The target is a DUF4176 domain-containing protein from Eubacteriales.

Target sequence: MRYYPVGTVVSVKDSNAMLMIAGYLPNVKEGKVYDYFGVAYPFGMLKMDDYICFDHKIIDKVVHMGYSDSQTEEFLDRYEEMLGLLKGNNHSEGFGE

Starting minibinder: MRKLTAKQERASRAALRALKRHFGDVDLESPQVQRLANGGALLMEKHKMKSADEWVRWFFGLN

A model of the two together, with the target as the first chain:
């Protein structure tokens, strides 16, 4: 799975909500690791804990792709490689070689 | 699998210290940060890196 860059605005399946992606470092909630954390579009955060953790699979459409250059692509390559290695220590769904 | 070898666990602890050195106010007890450090240990091994500082600079694009 290719992750979207930070700053990307997405719509959510079965919802009128839109989110802006703010980061990837998995935010663990009740033992679950999510693909992203983000904020509600267009307000952002009204409080310091108004962030939302979510998985790639709930994204309906990319409304606006965030800024991306070679730094973005190289970071995402490294991040996805890391995730693959973490999954590859076990026979599950993740990709590694 | 979440099971690391003893060598990999030592590398993960080194990765935690490197994250703290480079970013300062890092919550080392966070499961998120610990998972990142474990990933760092695996990347250091795969890429034959000489230090956790090398991994941090490479992984985060710090030059």
């Amino acid at each position: 799975m290719r992750y979207y860059p930070v700053g990307t605005v997405v719509s959510v399946k079965d919802s009128n909500a839109m989110l802006m992606i703010a980061g990837y470092l998995p935010n663990v909630k009740e033992g679950k690791v999510y693909d992203y954390f983000g904020v509600a579009y267009p307000f952002g955060m009204l409080k310091m804990d108004d962030y939302i953790c979510f998985d790639h699979k709930i994204i309906d459409k990319v409304v606006h792709m965030g800024y991306s250059d070679s730094q973005t692509e190289e970071f995402l390559d490294r991040y996805e490689e890391m995730l693959g290695l973490l999954k590859g220590n076990n026979h599950s769904e993740g990709f590694g070689e | 699998m979440r099971k690391l070898t003893a060598k990999q666990e030592r590398a993960s602890r080194a990765a935690l210290r490197a994250l703290k050195r480079h970013f300062g106010d890092v919550d080392l007890e966070s499961p998120q940060v610990q998972r990142l450090a474990n990933g760092g240990a695996l990347l250091m091994e795969k890429h034959k890196m000489k230090s956790a500082d090398e991994w941090v600079r490479w992984f985060f694009g710090l030059n």

All structures and outcomes described here are computed predictions that have not been checked by measurement.

## Leu42Ala

Swapping Leu42 in the binder's second helix for alanine is predicted to leave binding about the same. Leucine rests against target Leu85 and Leu86, while alanine reaches only Leu85, so the Leu86 contact seems dispensable here. The starting design remains the template, the best design so far on which each new mutant is built.

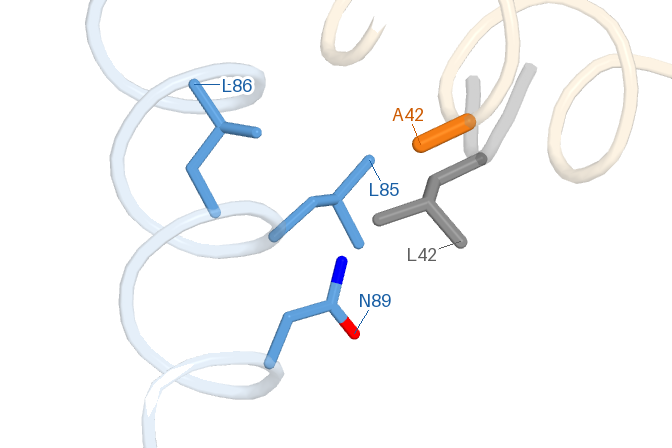
Leu42Ala beside target Leu85, Leu86 and Asn89, with the old side chain gray, the new one orange and target residues blue. Dashes in these pictures mark polar contacts in a single prediction; the discussion ignores those that don't recur across predictions.

## Gly61Glu

Gly61Glu, in a binder loop, makes no real difference to predicted binding. Glycine only grazes target Arg78. Glutamate forms a salt bridge with it and contacts target Gln71, but also sits near the target's negatively charged Glu74. Attraction and repulsion may cancel, and the swap is not kept.

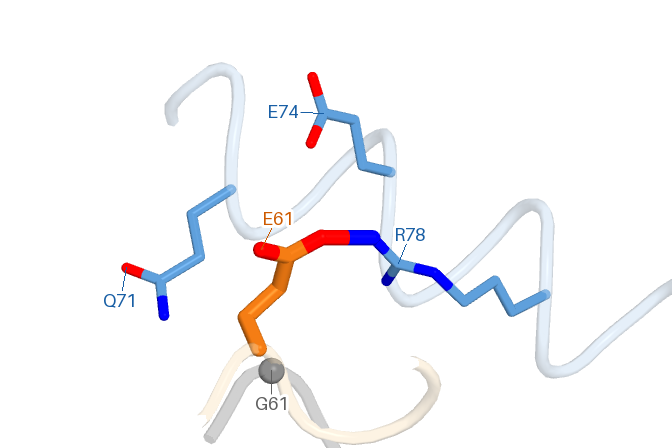
Gly61Glu with target Gln71, Glu74 and Arg78.

## Gly39Thr

With Gly39Thr in binder helix 2, the modelled interface deteriorates sharply. Glycine lies just within reach of target Met82 and Leu86, and the mutant cannot be placed reliably on the target. A glycine with little contact can still matter: it probably allows a close approach that threonine's branched side chain obstructs.

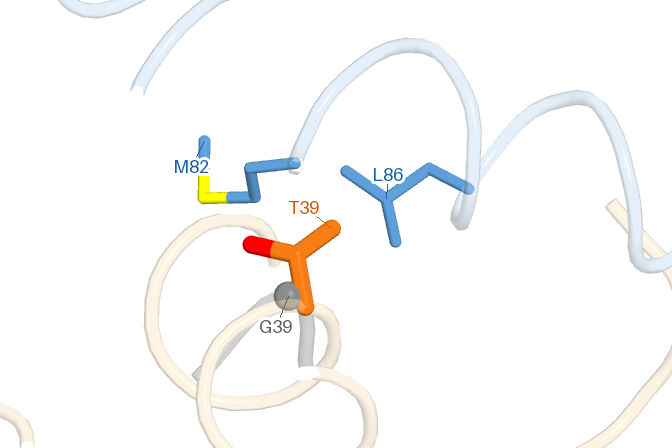
Gly39Thr laid onto the template's pose, with target Met82 and Leu86.

## Phe59Arg

The Phe59Arg mutant, altered in helix 3, is expected to be a much weaker binder. Phenylalanine nestles among target Phe75, Arg78, Tyr79 and Met82, and its backbone hydrogen-bonds to Arg78. With arginine, no convincing bound arrangement emerges, likely because a positive charge suits neither the hydrophobic surroundings nor the target's own arginine.

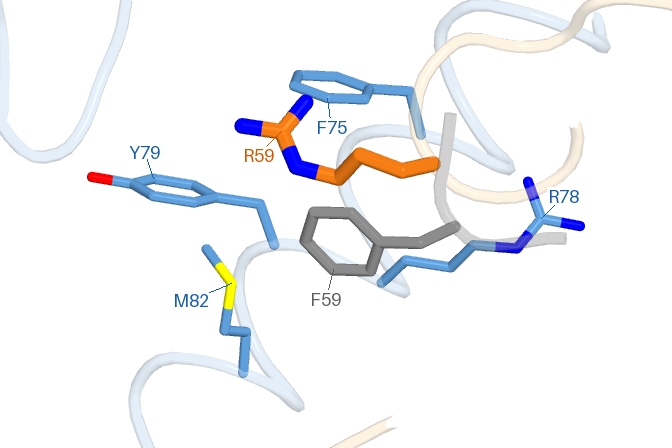
Phe59Arg with target Phe75, Arg78, Tyr79 and Met82.

## Phe59Glu

Phe59Glu puts the opposite charge at the same binder position and is predicted to impair binding severely. Glutamate could in principle pair with target Arg78, yet the binder's placement becomes uncertain. Since both charges fare badly, losing the ring's hydrophobic packing is the likely common cause.

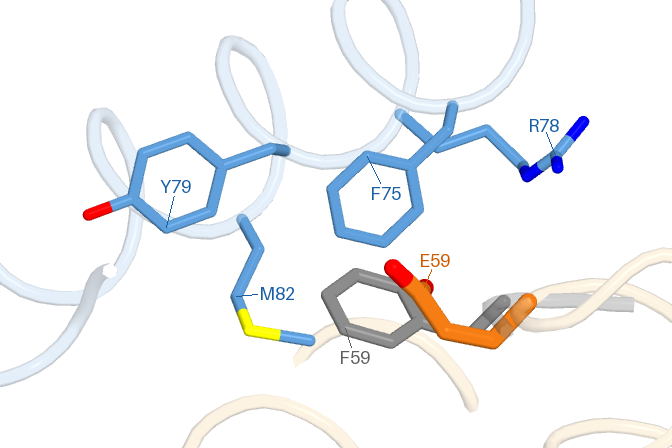
Phe59Glu among target Phe75, Arg78, Tyr79 and Met82.

## Leu42His

Leu42His in helix 2 is expected to give a weaker binder. Histidine keeps the contact with target Leu85, loses Leu86 and gains a hydrogen bond to target Asn89. Alanine loses Leu86 without penalty, so the cost more plausibly comes from setting a bulky polar ring against a hydrophobic surface.

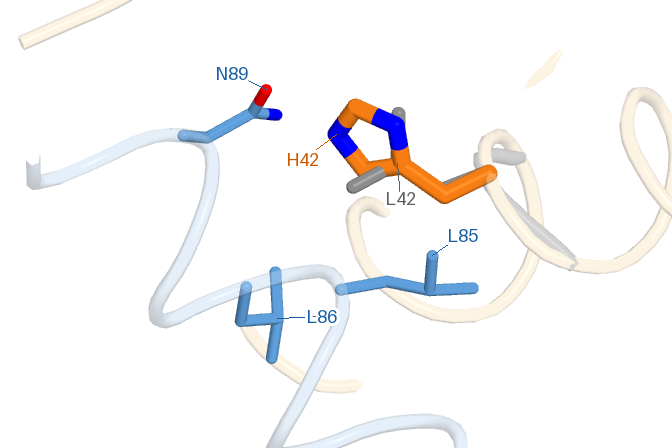
Leu42His with target Leu85, Leu86 and Asn89.

## Met1Gln

At the binder's N-terminus, Met1Gln leaves predicted binding essentially unchanged. Methionine leans on target Asn90, whereas glutamine finds no lasting partner. That contact apparently contributes little, and the template keeps its methionine.

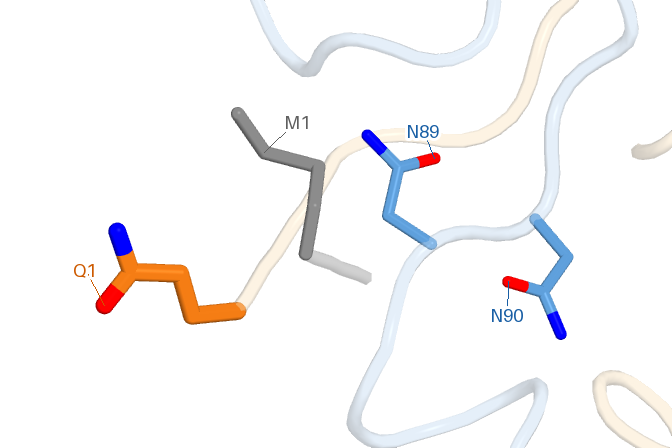
Met1Gln with target Asn89 and Asn90.

## Lys46Leu

The modelled interface deteriorates with Lys46Leu in binder helix 2. Lysine lies along target Glu81 and Leu85 and forms a salt bridge with Glu81. Leucine still touches Glu81, but cannot pair with its charge and no longer meets Leu85. Either loss could account for the result.

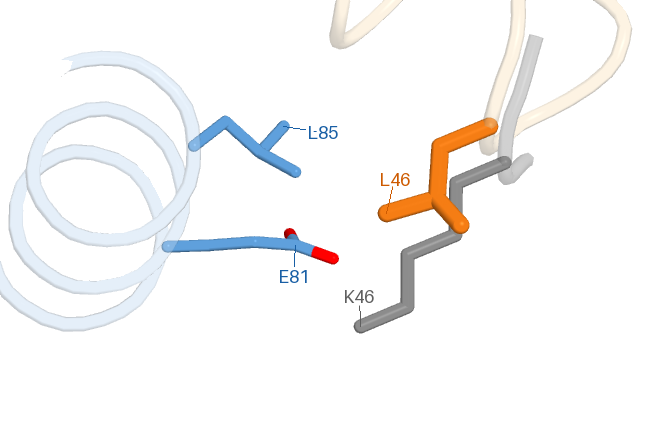
Lys46Leu with target Glu81 and Leu85.

## Phe59Trp

The helix 3 mutant Phe59Trp is expected to bind about as well as the template. Tryptophan preserves the packing against target Phe75, Arg78, Tyr79 and Met82, along with the backbone hydrogen bond. Elsewhere, binder Gln32 gains a hydrogen bond to the backbone of target Tyr24, and binder Arg35 loses touch with target Leu86. The site seems to accept either aromatic ring, and phenylalanine stays.

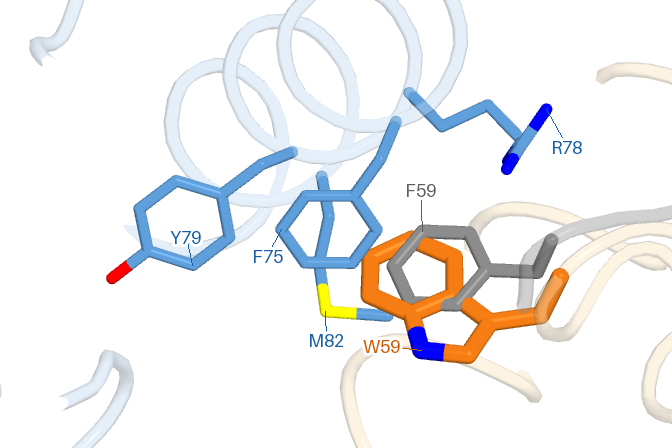
Phe59Trp beside target Phe75, Arg78, Tyr79 and Met82.

## Gly40Pro

Gly40Pro, within binder helix 2, is predicted to impair binding greatly. Glycine only brushes target Met82, and the mutant has no dependable docked position. Proline adds bulk and lacks the amide hydrogen that a helix needs, so it may disturb the binder's own structure.

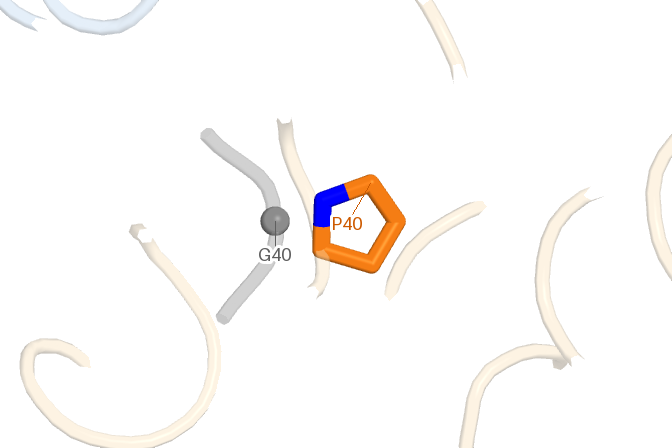
Gly40Pro, with no target residue near enough to be drawn.

## Gln32Tyr

A weaker binder is expected from Gln32Tyr, near the start of helix 2. Glutamine sits against Leu25 and Pro26 in a target loop, while tyrosine retains only Leu25. Its rigid ring may follow the loop's contour less well than a flexible chain does.

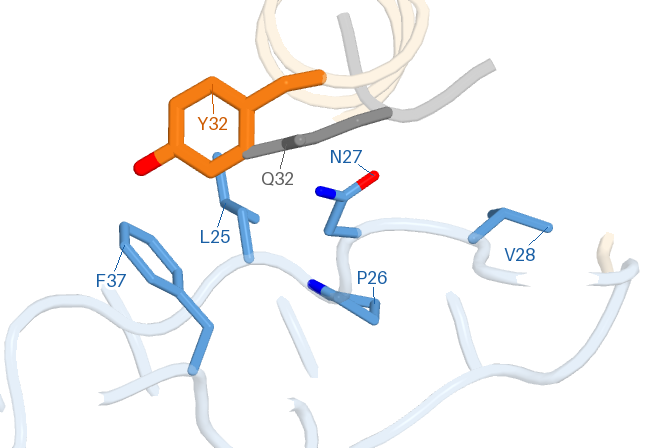
Gln32Tyr with target Leu25, Pro26, Asn27, Val28 and Phe37.

## Leu43Arg

Leu43Arg in binder helix 2 makes the modelled interface deteriorate drastically. Leucine fits against Glu81, Met82 and Leu85 on the target helix, whereas the mutant yields no trustworthy complex. Although Glu81 offers an opposite charge, that presumably cannot repay the cost of pushing arginine into a snug, largely nonpolar site.

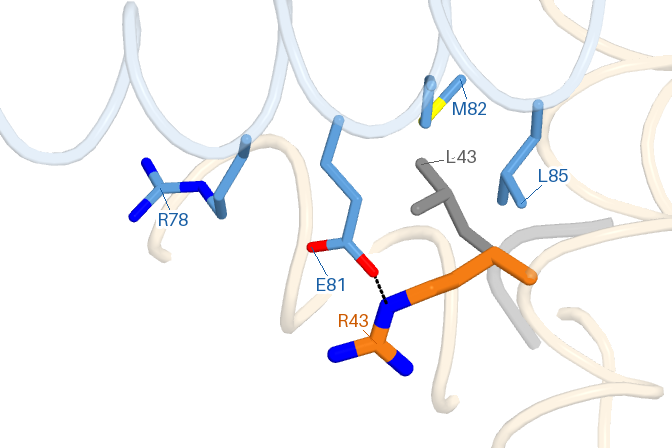
Leu43Arg with target Arg78, Glu81, Met82 and Leu85.

## Gln32Arg

Gln32Arg in binder helix 2 is predicted to improve binding. Arginine keeps glutamine's contacts with target Leu25 and Pro26 and extends to Asn27 and Phe37. Its side chain hydrogen-bonds to the backbone of target Tyr24 and Leu25, while its own backbone bonds to Asn27. A long, flexible chain tipped with hydrogen-bond donors probably suits the loop's exposed carbonyls.

Other contacts shift too. Binder Arg35 trades target Leu86 for Leu25 and a hydrogen bond to the Pro26 backbone, and binder Met1 meets target Val33. This mutant becomes the template.

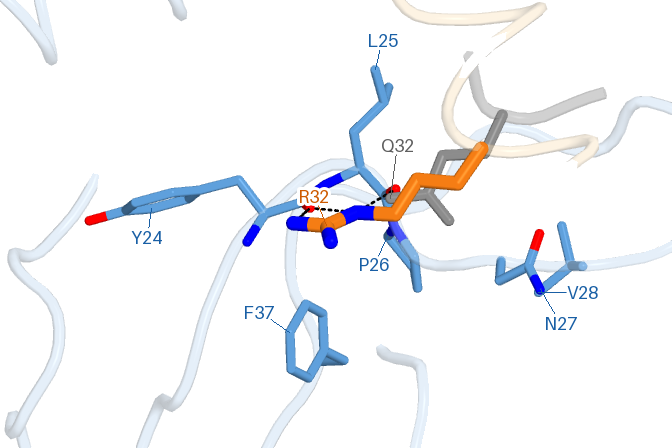
Gln32Arg with target Tyr24, Leu25, Pro26, Asn27, Val28 and Phe37.

## Leu36Lys

Adding Leu36Lys in helix 2 is expected to produce a far weaker binder. Leucine bridges target Leu25 and Met82, while lysine merely skims these and Tyr24. Binder Arg32 also loses its hydrogen bonds to the Tyr24 and Leu25 backbone, and binder Met1 leaves target Val33. A charge in this hydrophobic spot seems to loosen the surrounding interface as well.

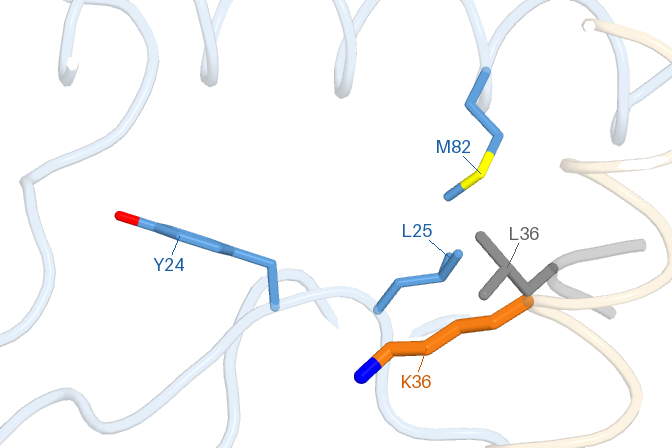
Leu36Lys with target Tyr24, Leu25 and Met82.

## Gly40Ile

Predicted binding is heavily impaired by Gly40Ile in binder helix 2. Both residues make only glancing contact with target Met82, so the contacts do not explain the drop. Taken with the proline mutant, it suggests that the binder's fold has little room for a side chain here.

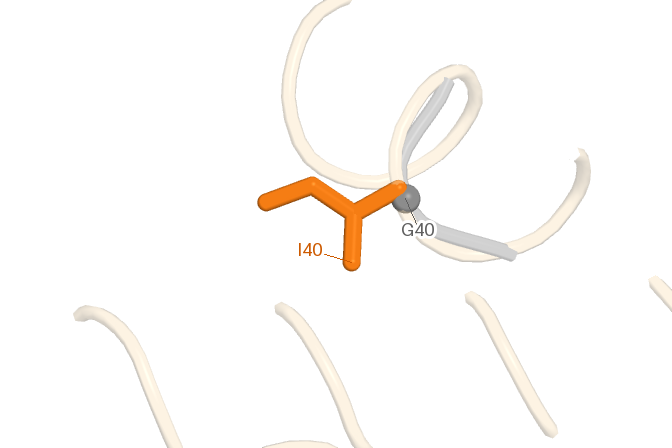
Gly40Ile, with no target residue close enough to show.

## Met1Glu

The modelled interface improves with Met1Glu at the binder's N-terminus. In the current template, methionine rests on target Gly31 and Val33, whereas glutamate just reaches target Leu86. These contacts offer no clear reason for the gain. Glutamine made no difference on an earlier template, so charge may matter, but the comparison is indirect. Glu1 joins Arg32 in the template.

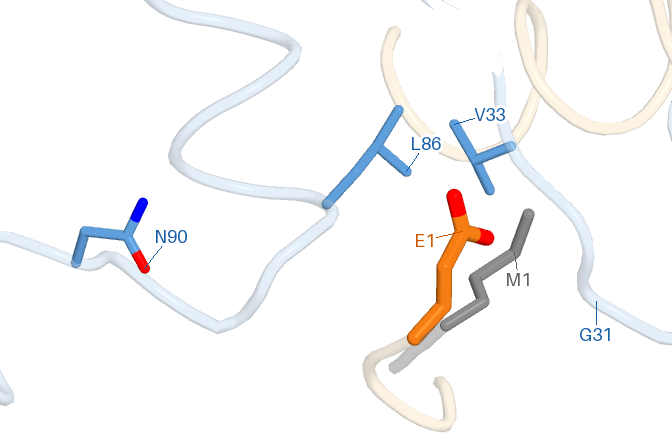
Met1Glu with target Gly31, Val33, Leu86 and Asn90.

## Lys46Met

Lys46Met in binder helix 2 is predicted to impair binding. Methionine holds on to target Leu85 but gives up Glu81. Leucine at this position keeps the opposite contact, and both mutants lack the salt bridge, which points to lysine's charge as the useful feature.

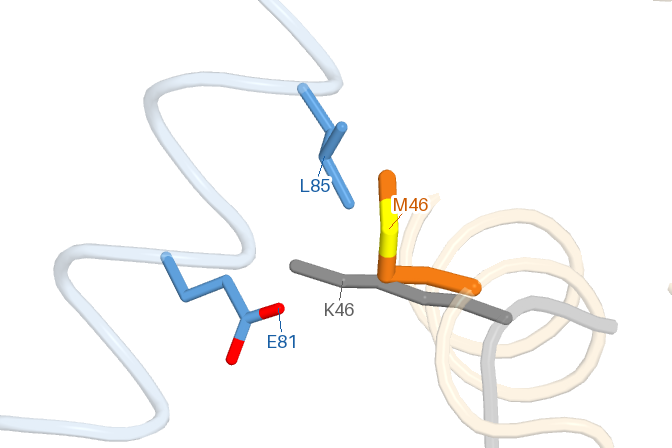
Lys46Met beside target Glu81 and Leu85.

## Pro31Ser

With Pro31Ser at the start of helix 2, the mutant is expected to be a much stronger binder. Proline hardly reaches target Val28. Serine settles against Val28, hydrogen-bonds to its backbone, and bonds to target Asn27 through both side chain and backbone. The swap supplies a hydroxyl and frees a backbone amide, which likely lets this end of the helix engage the loop. It is carried forward.

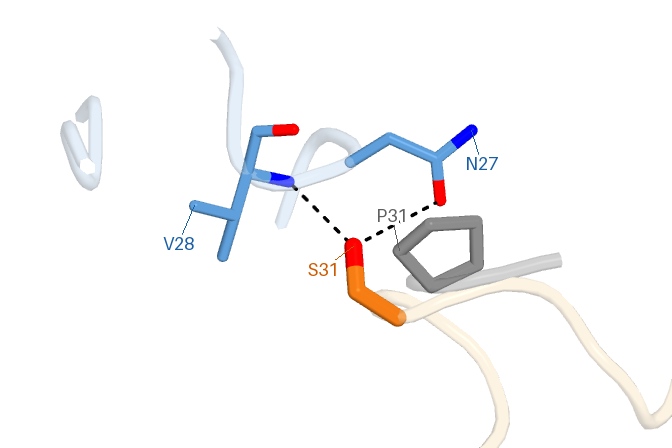
Pro31Ser with target Asn27 and Val28.

## What this target wants from a binder

The best design combines Met1Glu, Pro31Ser and Gln32Arg, and is predicted to bind far better than the starting design, with a confidently modelled interface.

Final sequence: ERKLTAKQERASRAALRALKRHFGDVDLESSRVQRLANGGALLMEKHKMKSADEWVRWFFGLN

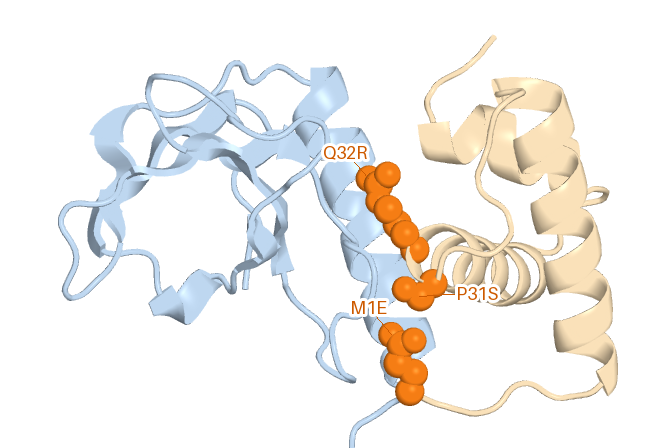
The final complex, with the target pale blue, the binder pale orange and the side chains that differ from the start as orange spheres.

The predictions favor a hydrophobic core around target Met82, built from binder Leu36, Leu43 and an aromatic residue at 59, either phenylalanine or tryptophan. Every charged replacement tried there is very costly. Beside this core, target Glu81 takes a salt bridge from binder Lys46, which nonpolar chains do not replace, and a hydrogen bond from binder His47, which was not varied.

At the target loop from Tyr24 to Val28, the predictions favor hydrogen bonding, with a small serine at binder position 31 and a long arginine at 32. They also prefer glutamate at binder position 1, for unclear reasons. In the final complex it lies against target Leu86, whose backbone bonds to that of binder Arg2.

On the binder, the predictions argue against tyrosine at 32 and histidine at 42, although alanine is tolerated at 42. They also favor leaving Gly39 and Gly40 alone: these hardly contact the target, yet each larger residue tried there sharply weakens predicted binding.